The target is a MarR family winged helix-turn-helix transcriptional regulator from Vulgatibacter sp., or possibly one domain of it. Its binding site spans several helices and loops, mixing hydrophobic patches with charged side chains and exposed backbone.

Target sequence: MSTKVLGPKGNATGIPEAAARELDELLTTLVEAIGAGDEERICCHDITLSDYRALRVVQARGLPAIQDVVDALGVSKSGATRIVDRLERKGYVRRERGQHDDGRFCCLRLTPGGERLLQRIDAETLPRRQALLASIDPARRASVLEGLRLLGSAIRQIERS

The starting design is a 63-residue minibinder that meets this site mainly through two helices.

Starting sequence: PKTRAEVTDDFNRYQDDMMDEIQRRRRAGDDPEEVRALARRYVIIYYSFYLSIPLFYPPDPNN

Predicted starting complex, target first:
Amino acid sequence: MSTKVLGPKGNATGIPEAAARELDELLTTLVEAIGAGDEERICCHDITLSDYRALRVVQARGLPAIQDVVDALGVSKSGATRIVDRLERKGYVRRERGQHDDGRFCCLRLTPGGERLLQRIDAETLPRRQALLASIDPARRASVLEGLRLLGSAIRQIERS
Amino acid sequence: PKTRAEVTDDFNRYQDDMMDEIQRRRRAGDDPEEVRALARRYVIIYYSFYLSIPLFYPPDPNN
């Protein structure tokens, strides 16, 4: 190869192209590995992955508003309403009134059915996550988790800016 | 031009259609290996979309 070698040139950020390409390759590899593993089994529980992510928002935040689903999933208000309506019809979530609500419903809560669904999914996935971590050098496990946490935070920061 | 939220909504409708097809084939008793392959593709497409969208669309100032 002759005429142009793209060394580690940054753009306005100062990040070399080679580093950005490596990140892209790593993300692609992880997504393919997830597709080969546990995530495909969520489909067998009568919910979409967007449904699943919404359920986790409700679980983690206790009594979130629909806006919290908007923010977490990056959907429109009507998109979040559509997901929440579906979850309510399936009996996994219910709307509840709150003290600060100027309408009929302000908050979302998991039903016992939603809690049981997430417990079943956990029972299928957590042993596999344990096996995955067990395959990694014990001295490196915390570093892997911290790296993923940092990356997730960075992705969320880009979405908010 | 579509906002990031509108693109995400369109993608979710597409994903809903894929899930409906997966469930239809499973209920019909289609080959479990083929159904699993479709489910695997569903998952790969889902995560590929969410990992790529922050890099290609500016944040919606109204969302």

All structures and binding effects here are computed, not measured. Each variant is made from, and compared with, the best design so far, called the baseline. Mutations always refer to the binder.

## Variant 1

Which binds the target more strongly, N12S or the baseline?

Result: The baseline is predicted to. On binder helix 1, N12 hydrogen-bonds to target S50, while the shorter serine bonds to target R82 instead. Binder R4 and Y42 also lose contacts, so the new bond seems not to compensate.

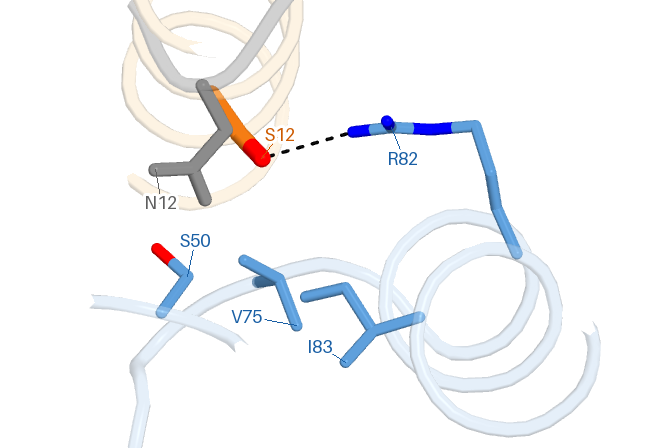
N12S near target S50, V75, R82 and I83, with the old side chain gray, the new one orange and target residues blue. Throughout, dashed lines are the polar contacts of just the one model drawn; the text goes by what most predictions agree on, which may be fewer bonds.

## Variant 2

Is A5H+D9L+Y47R+Y50V expected to increase affinity?

Result: No, a large decrease is expected, and no reliable pose emerges. Leucine cannot make D9's side-chain hydrogen bonds to target S76, and arginine puts a charge where Y47 lies against target V31 and I34. Either could hurt, but neither is tested alone.

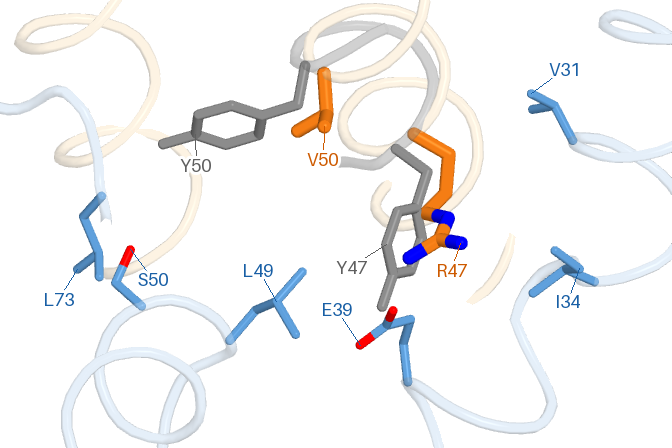
Y47R and Y50V with target V31, I34, E39, L49, S50 and L73.

## Variant 3

Would N12W make the binder better?

Result: Probably not; it looks worse. Tryptophan rests against target L49, S50, R53 and V75 but gives up the hydrogen bond to S50. Since serine loses it too, that bond may matter more than added bulk.

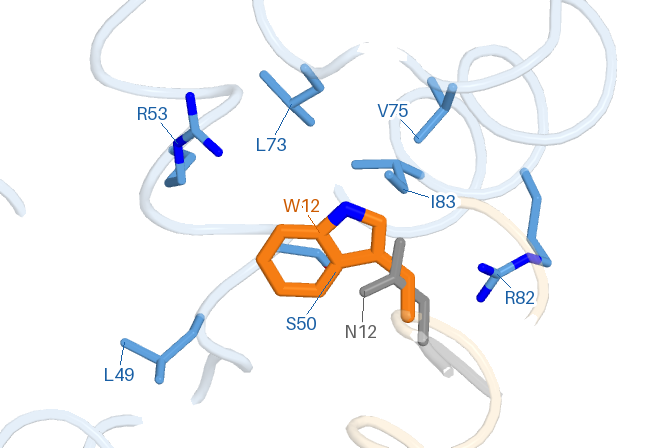
N12W among target L49, S50, R53, V75 and R82.

## Variant 4

Does D9I+R36S+R40G+S48A make a better binder?

Result: No, a far worse one is predicted, with its placement uncertain. Isoleucine removes the polar group that holds target S76. Glycine removes R40's packing against target G35 and A36 and may loosen binder helix 2. The individual effects cannot be separated.

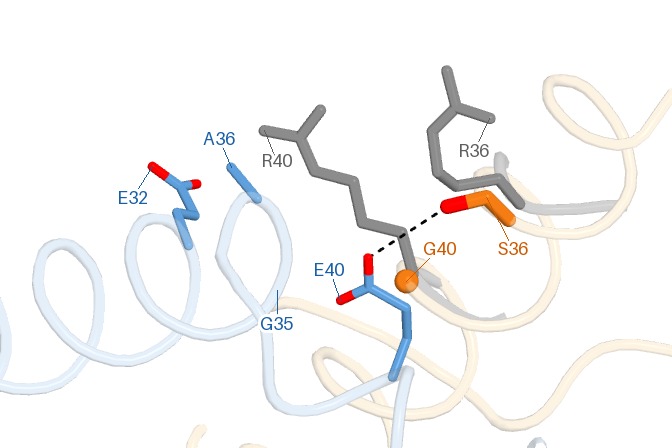
R40G and R36S beside target E32, G35, A36 and E40.

## Variant 5

Would R4E+D9S+V43L+P59K disrupt binding?

Result: Yes, severely, by prediction. Serine preserves D9's hydrogen bonds to target S76, but E4 loses R4's bond to the backbone of target E159, and K59 leaves target S161. On helix 2, the longer L43 trades target I34, E40 and L49 for D38 and I42, suggesting a shifted fit. No single cause is isolated.

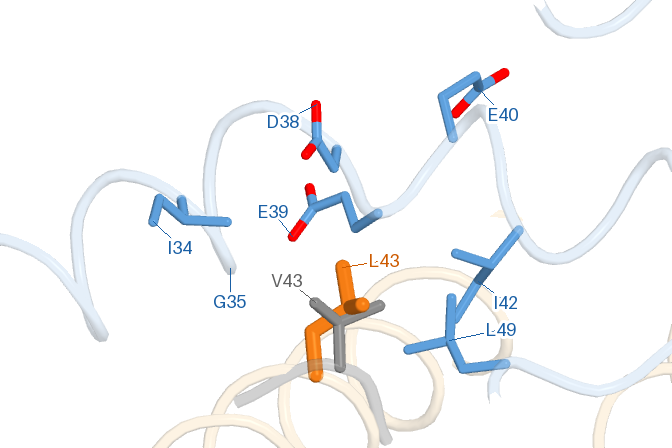
V43L with target I34, G35, D38, E39, I42 and L49.

## Variant 6

How does Y42L rank against the baseline?

Result: The baseline is predicted to bind more strongly. On helix 2, Y42 packs against target C43 and L49 and hydrogen-bonds to the L49 backbone. Leucine, shorter and without a hydroxyl, makes no lasting contact, and a new bond from binder D16 to target T48 apparently cannot make up for it.

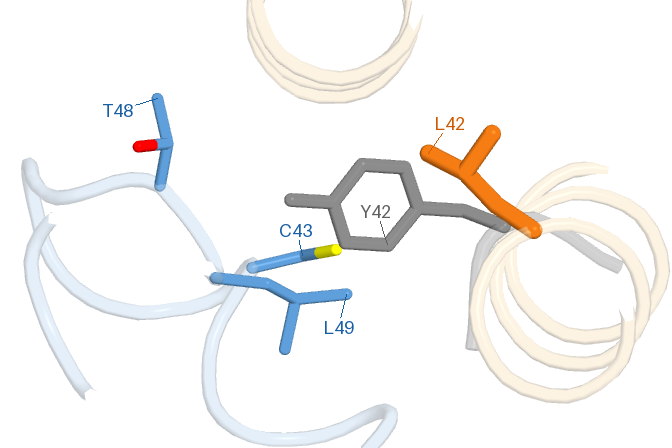
Y42L beside target C43, T48 and L49.

## Variant 7

Is V43S expected to raise affinity?

Result: No, a decrease is expected. V43 nestles among target I34, G35, E39, E40 and L49, whereas serine keeps only G35. Binder neighbours R40, Y42 and I44 also lose packing, so valine's compact hydrophobic shape probably helps seat helix 2.

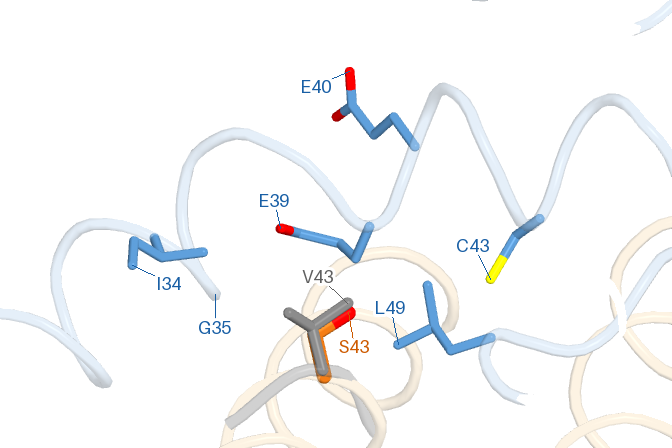
V43S among target I34, G35, E39, E40 and L49.

## Variant 8

Would R4Y+M19K+R40M+V43D improve the binder?

Result: Probably not; it looks far worse, and the model cannot place it with confidence. Aspartate brings negative charge toward target E39 and E40, while lysine puts a charge where M19 packs against target C43 and T48. Both are plausible liabilities within this combination.

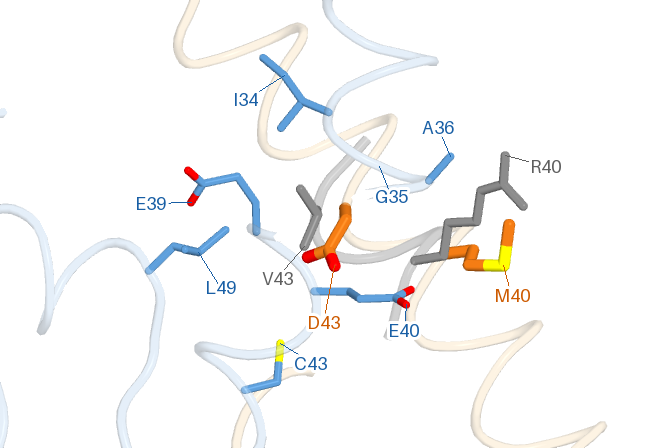
V43D and R40M, laid onto the earlier design's pose, near target G35, A36, E39 and E40.

## Variant 9

Does M19F make this a better binder?

Result: Yes, by prediction, and it becomes the baseline. On helix 1, M19 touches target C43 and T48. Phenylalanine keeps both and adds D46 and I47, so its broad, rigid ring probably covers this loop more fully.

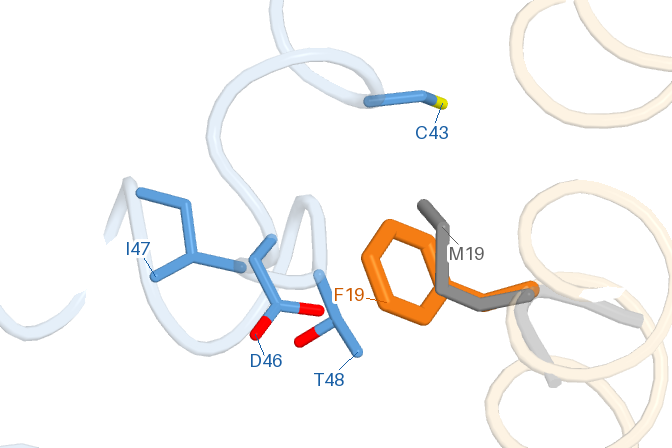
M19F against target C43, D46, I47 and T48.

## Variant 10

Would R4K+F19Q+V43H+L51W disrupt binding?

Result: Yes, a large loss is predicted, with no dependable pose. Glutamine replaces the ring on the target loop with a polar group. Histidine may crowd V43's niche, as may tryptophan where L51 meets target V31, but the blame cannot be assigned.

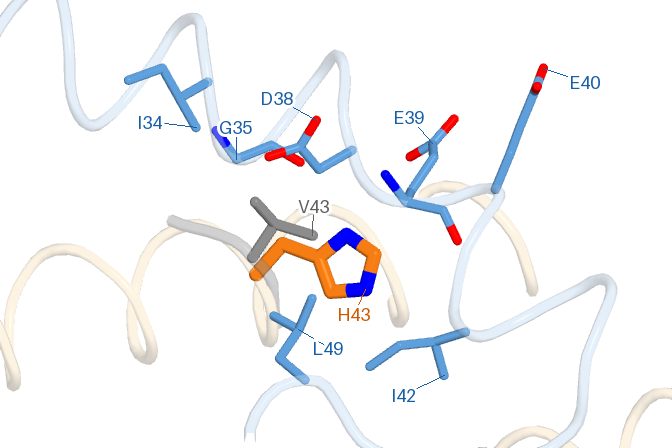
V43H near target I34, G35, E39, E40 and L49.

## Variant 11

Which is stronger, R4N+F19V+Y47I+D60T or the baseline?

Result: The baseline is predicted to bind more strongly. N4 keeps the bond to the target E159 backbone, and I47 still touches target V31 and I34. The smaller V19 reaches target I42 and T48 but loses C43, D46 and I47. That may contribute, though binder V43, I44 and P54 also lose packing.

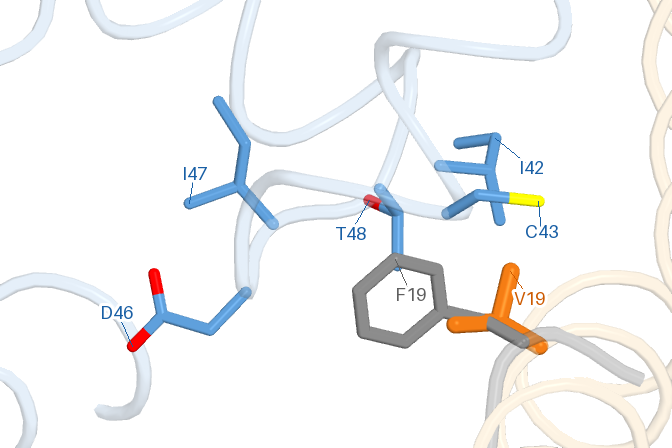
F19V with target I42, C43, D46, I47 and T48.

## Variant 12

Is Y50Q+L55F+P58K+N63Q expected to increase affinity?

Result: Yes, an increase is expected, and all four mutations join M19F in the baseline. On helix 2, Y50 only grazes the target, whereas glutamine's flexible amide hydrogen-bonds to target R53. Positions 55, 58 and 63 make no stable contact before or after. The new bond is a plausible explanation, but Y50Q is not tested alone.

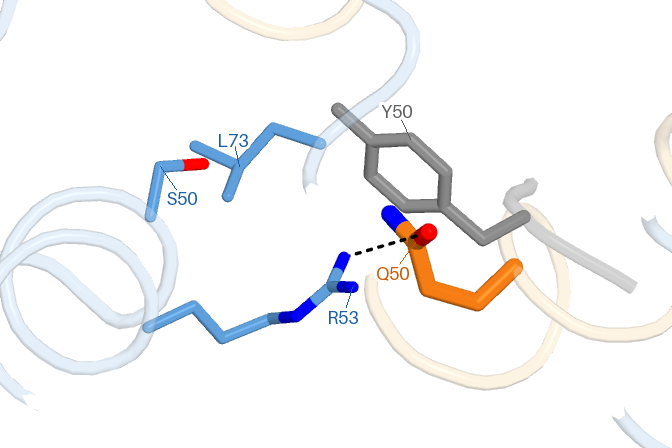
Y50Q near target S50, R53 and L73.

## Variant 13

Would R4Q+T8H+Y46E+I53N make the binder better?

Result: Probably not; it looks much worse, and its pose is unresolved. Y46 lies against target L49 and R53. Glutamate might pair with that arginine but sacrifices the ring's packing. R4's hold on the target backbone and T8's contact with target G74 are also at stake, so the cause remains open.

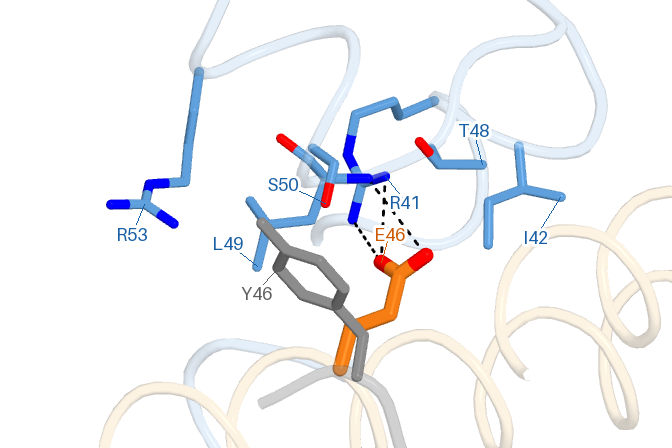
Y46E near target T48, L49, S50 and R53.

## Variant 14

Does A5L+D16N+I44A+P54D give a better binder?

Result: No, a much worse one is predicted. Neutral N16 loses D16's salt bridges to target R82 and R86, and the small A44 scarcely reaches target V31 and G35. D54 sets a negative charge beside target E159, while L5 loses target V75. The loss could come from any of these.

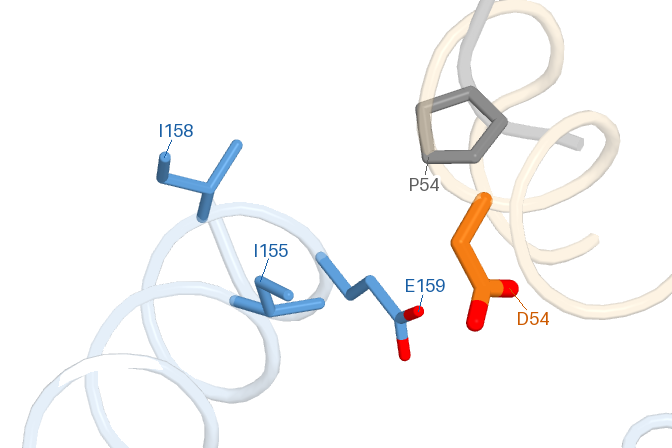
P54D beside target I155, I158 and E159.

## Variant 15

Would T8V disrupt binding?

Result: No, predicted binding looks undisturbed, and the baseline keeps T8. Similar in shape to threonine, valine still touches target G74 and adds V75, so the hydroxyl seems dispensable. Binder R4 meanwhile exchanges its backbone bond and packing with target E159 for a salt bridge.

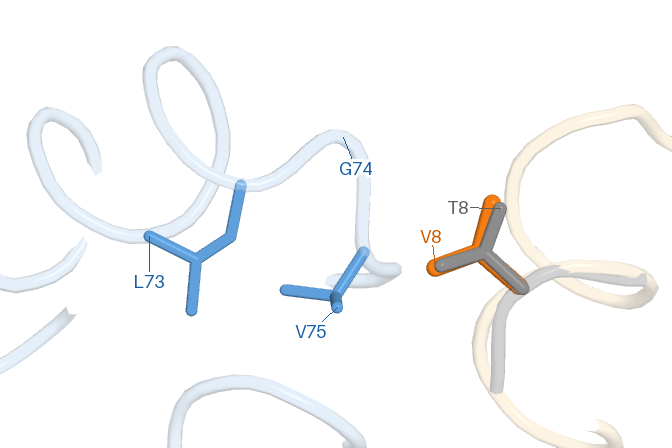
T8V against target L73, G74 and V75.

## Variant 16

How does R4Y+R27S+R40N+I44N rank against the baseline?

Result: The baseline is predicted to be far stronger. S27 loses R27's salt bridge to target D46, and polar N44 gives up most of I44's packing on target V31 and G35. N40 bonds to target E39 instead of the G35 and A36 backbone, while Y4 bonds to target E159 but no longer to I158. Together, the new contacts seem a poor exchange.

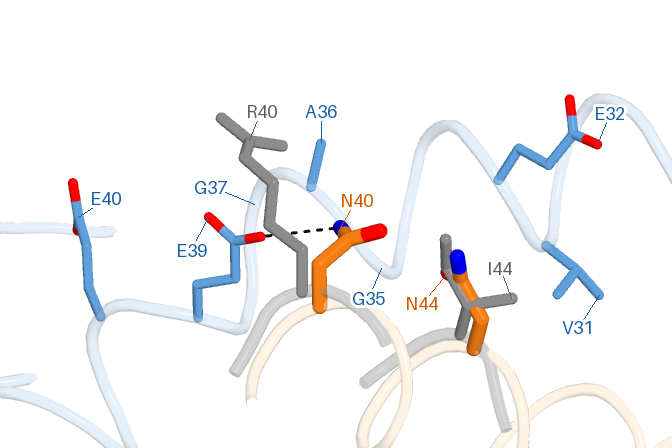
R40N and I44N near target V31, G35, A36 and E39.

## What the target wants

The best design is variant 12, carrying M19F+Y50Q+L55F+P58K+N63Q. It is predicted to bind far better than the start, with a confidently modelled interface.

Final sequence: PKTRAEVTDDFNRYQDDMFDEIQRRRRAGDDPEEVRALARRYVIIYYSFQLSIPFFYKPDPNQ

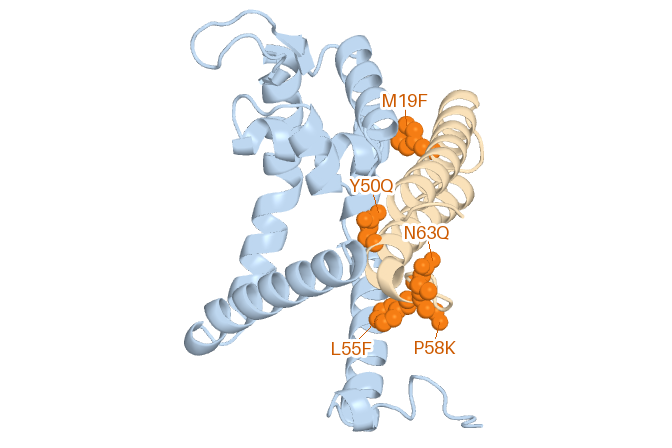
The final complex, with the target pale blue, the binder pale orange and side chains that differ from the start as orange spheres.

Single mutations give the clearest guidance. The predictions favor an aromatic ring at binder position 19 over target C43 and D46 to T48, tyrosine at 42 against target L49, compact valine at 43 beside target I34 and G35, and asparagine at 12 bonding to target S50. Position 8 accepts threonine or valine.

Combined mutations give more tentative guidance. The predictions favor hydrophobic packing from binder I44, Y46 and Y47 on target V31, I34 and L49, and glutamine at 50 facing target R53. They also favor keeping the binder's polar partners: D9 with target S76, D16 with target R82 and R86, R27 with target D46, and R4 and R40 with exposed target backbone.

The predictions argue against shrinking the packing side chains, making them polar, adding bulk at the cost of N12's hydrogen bond, and, less certainly, placing acids beside target E39, E40 or E159.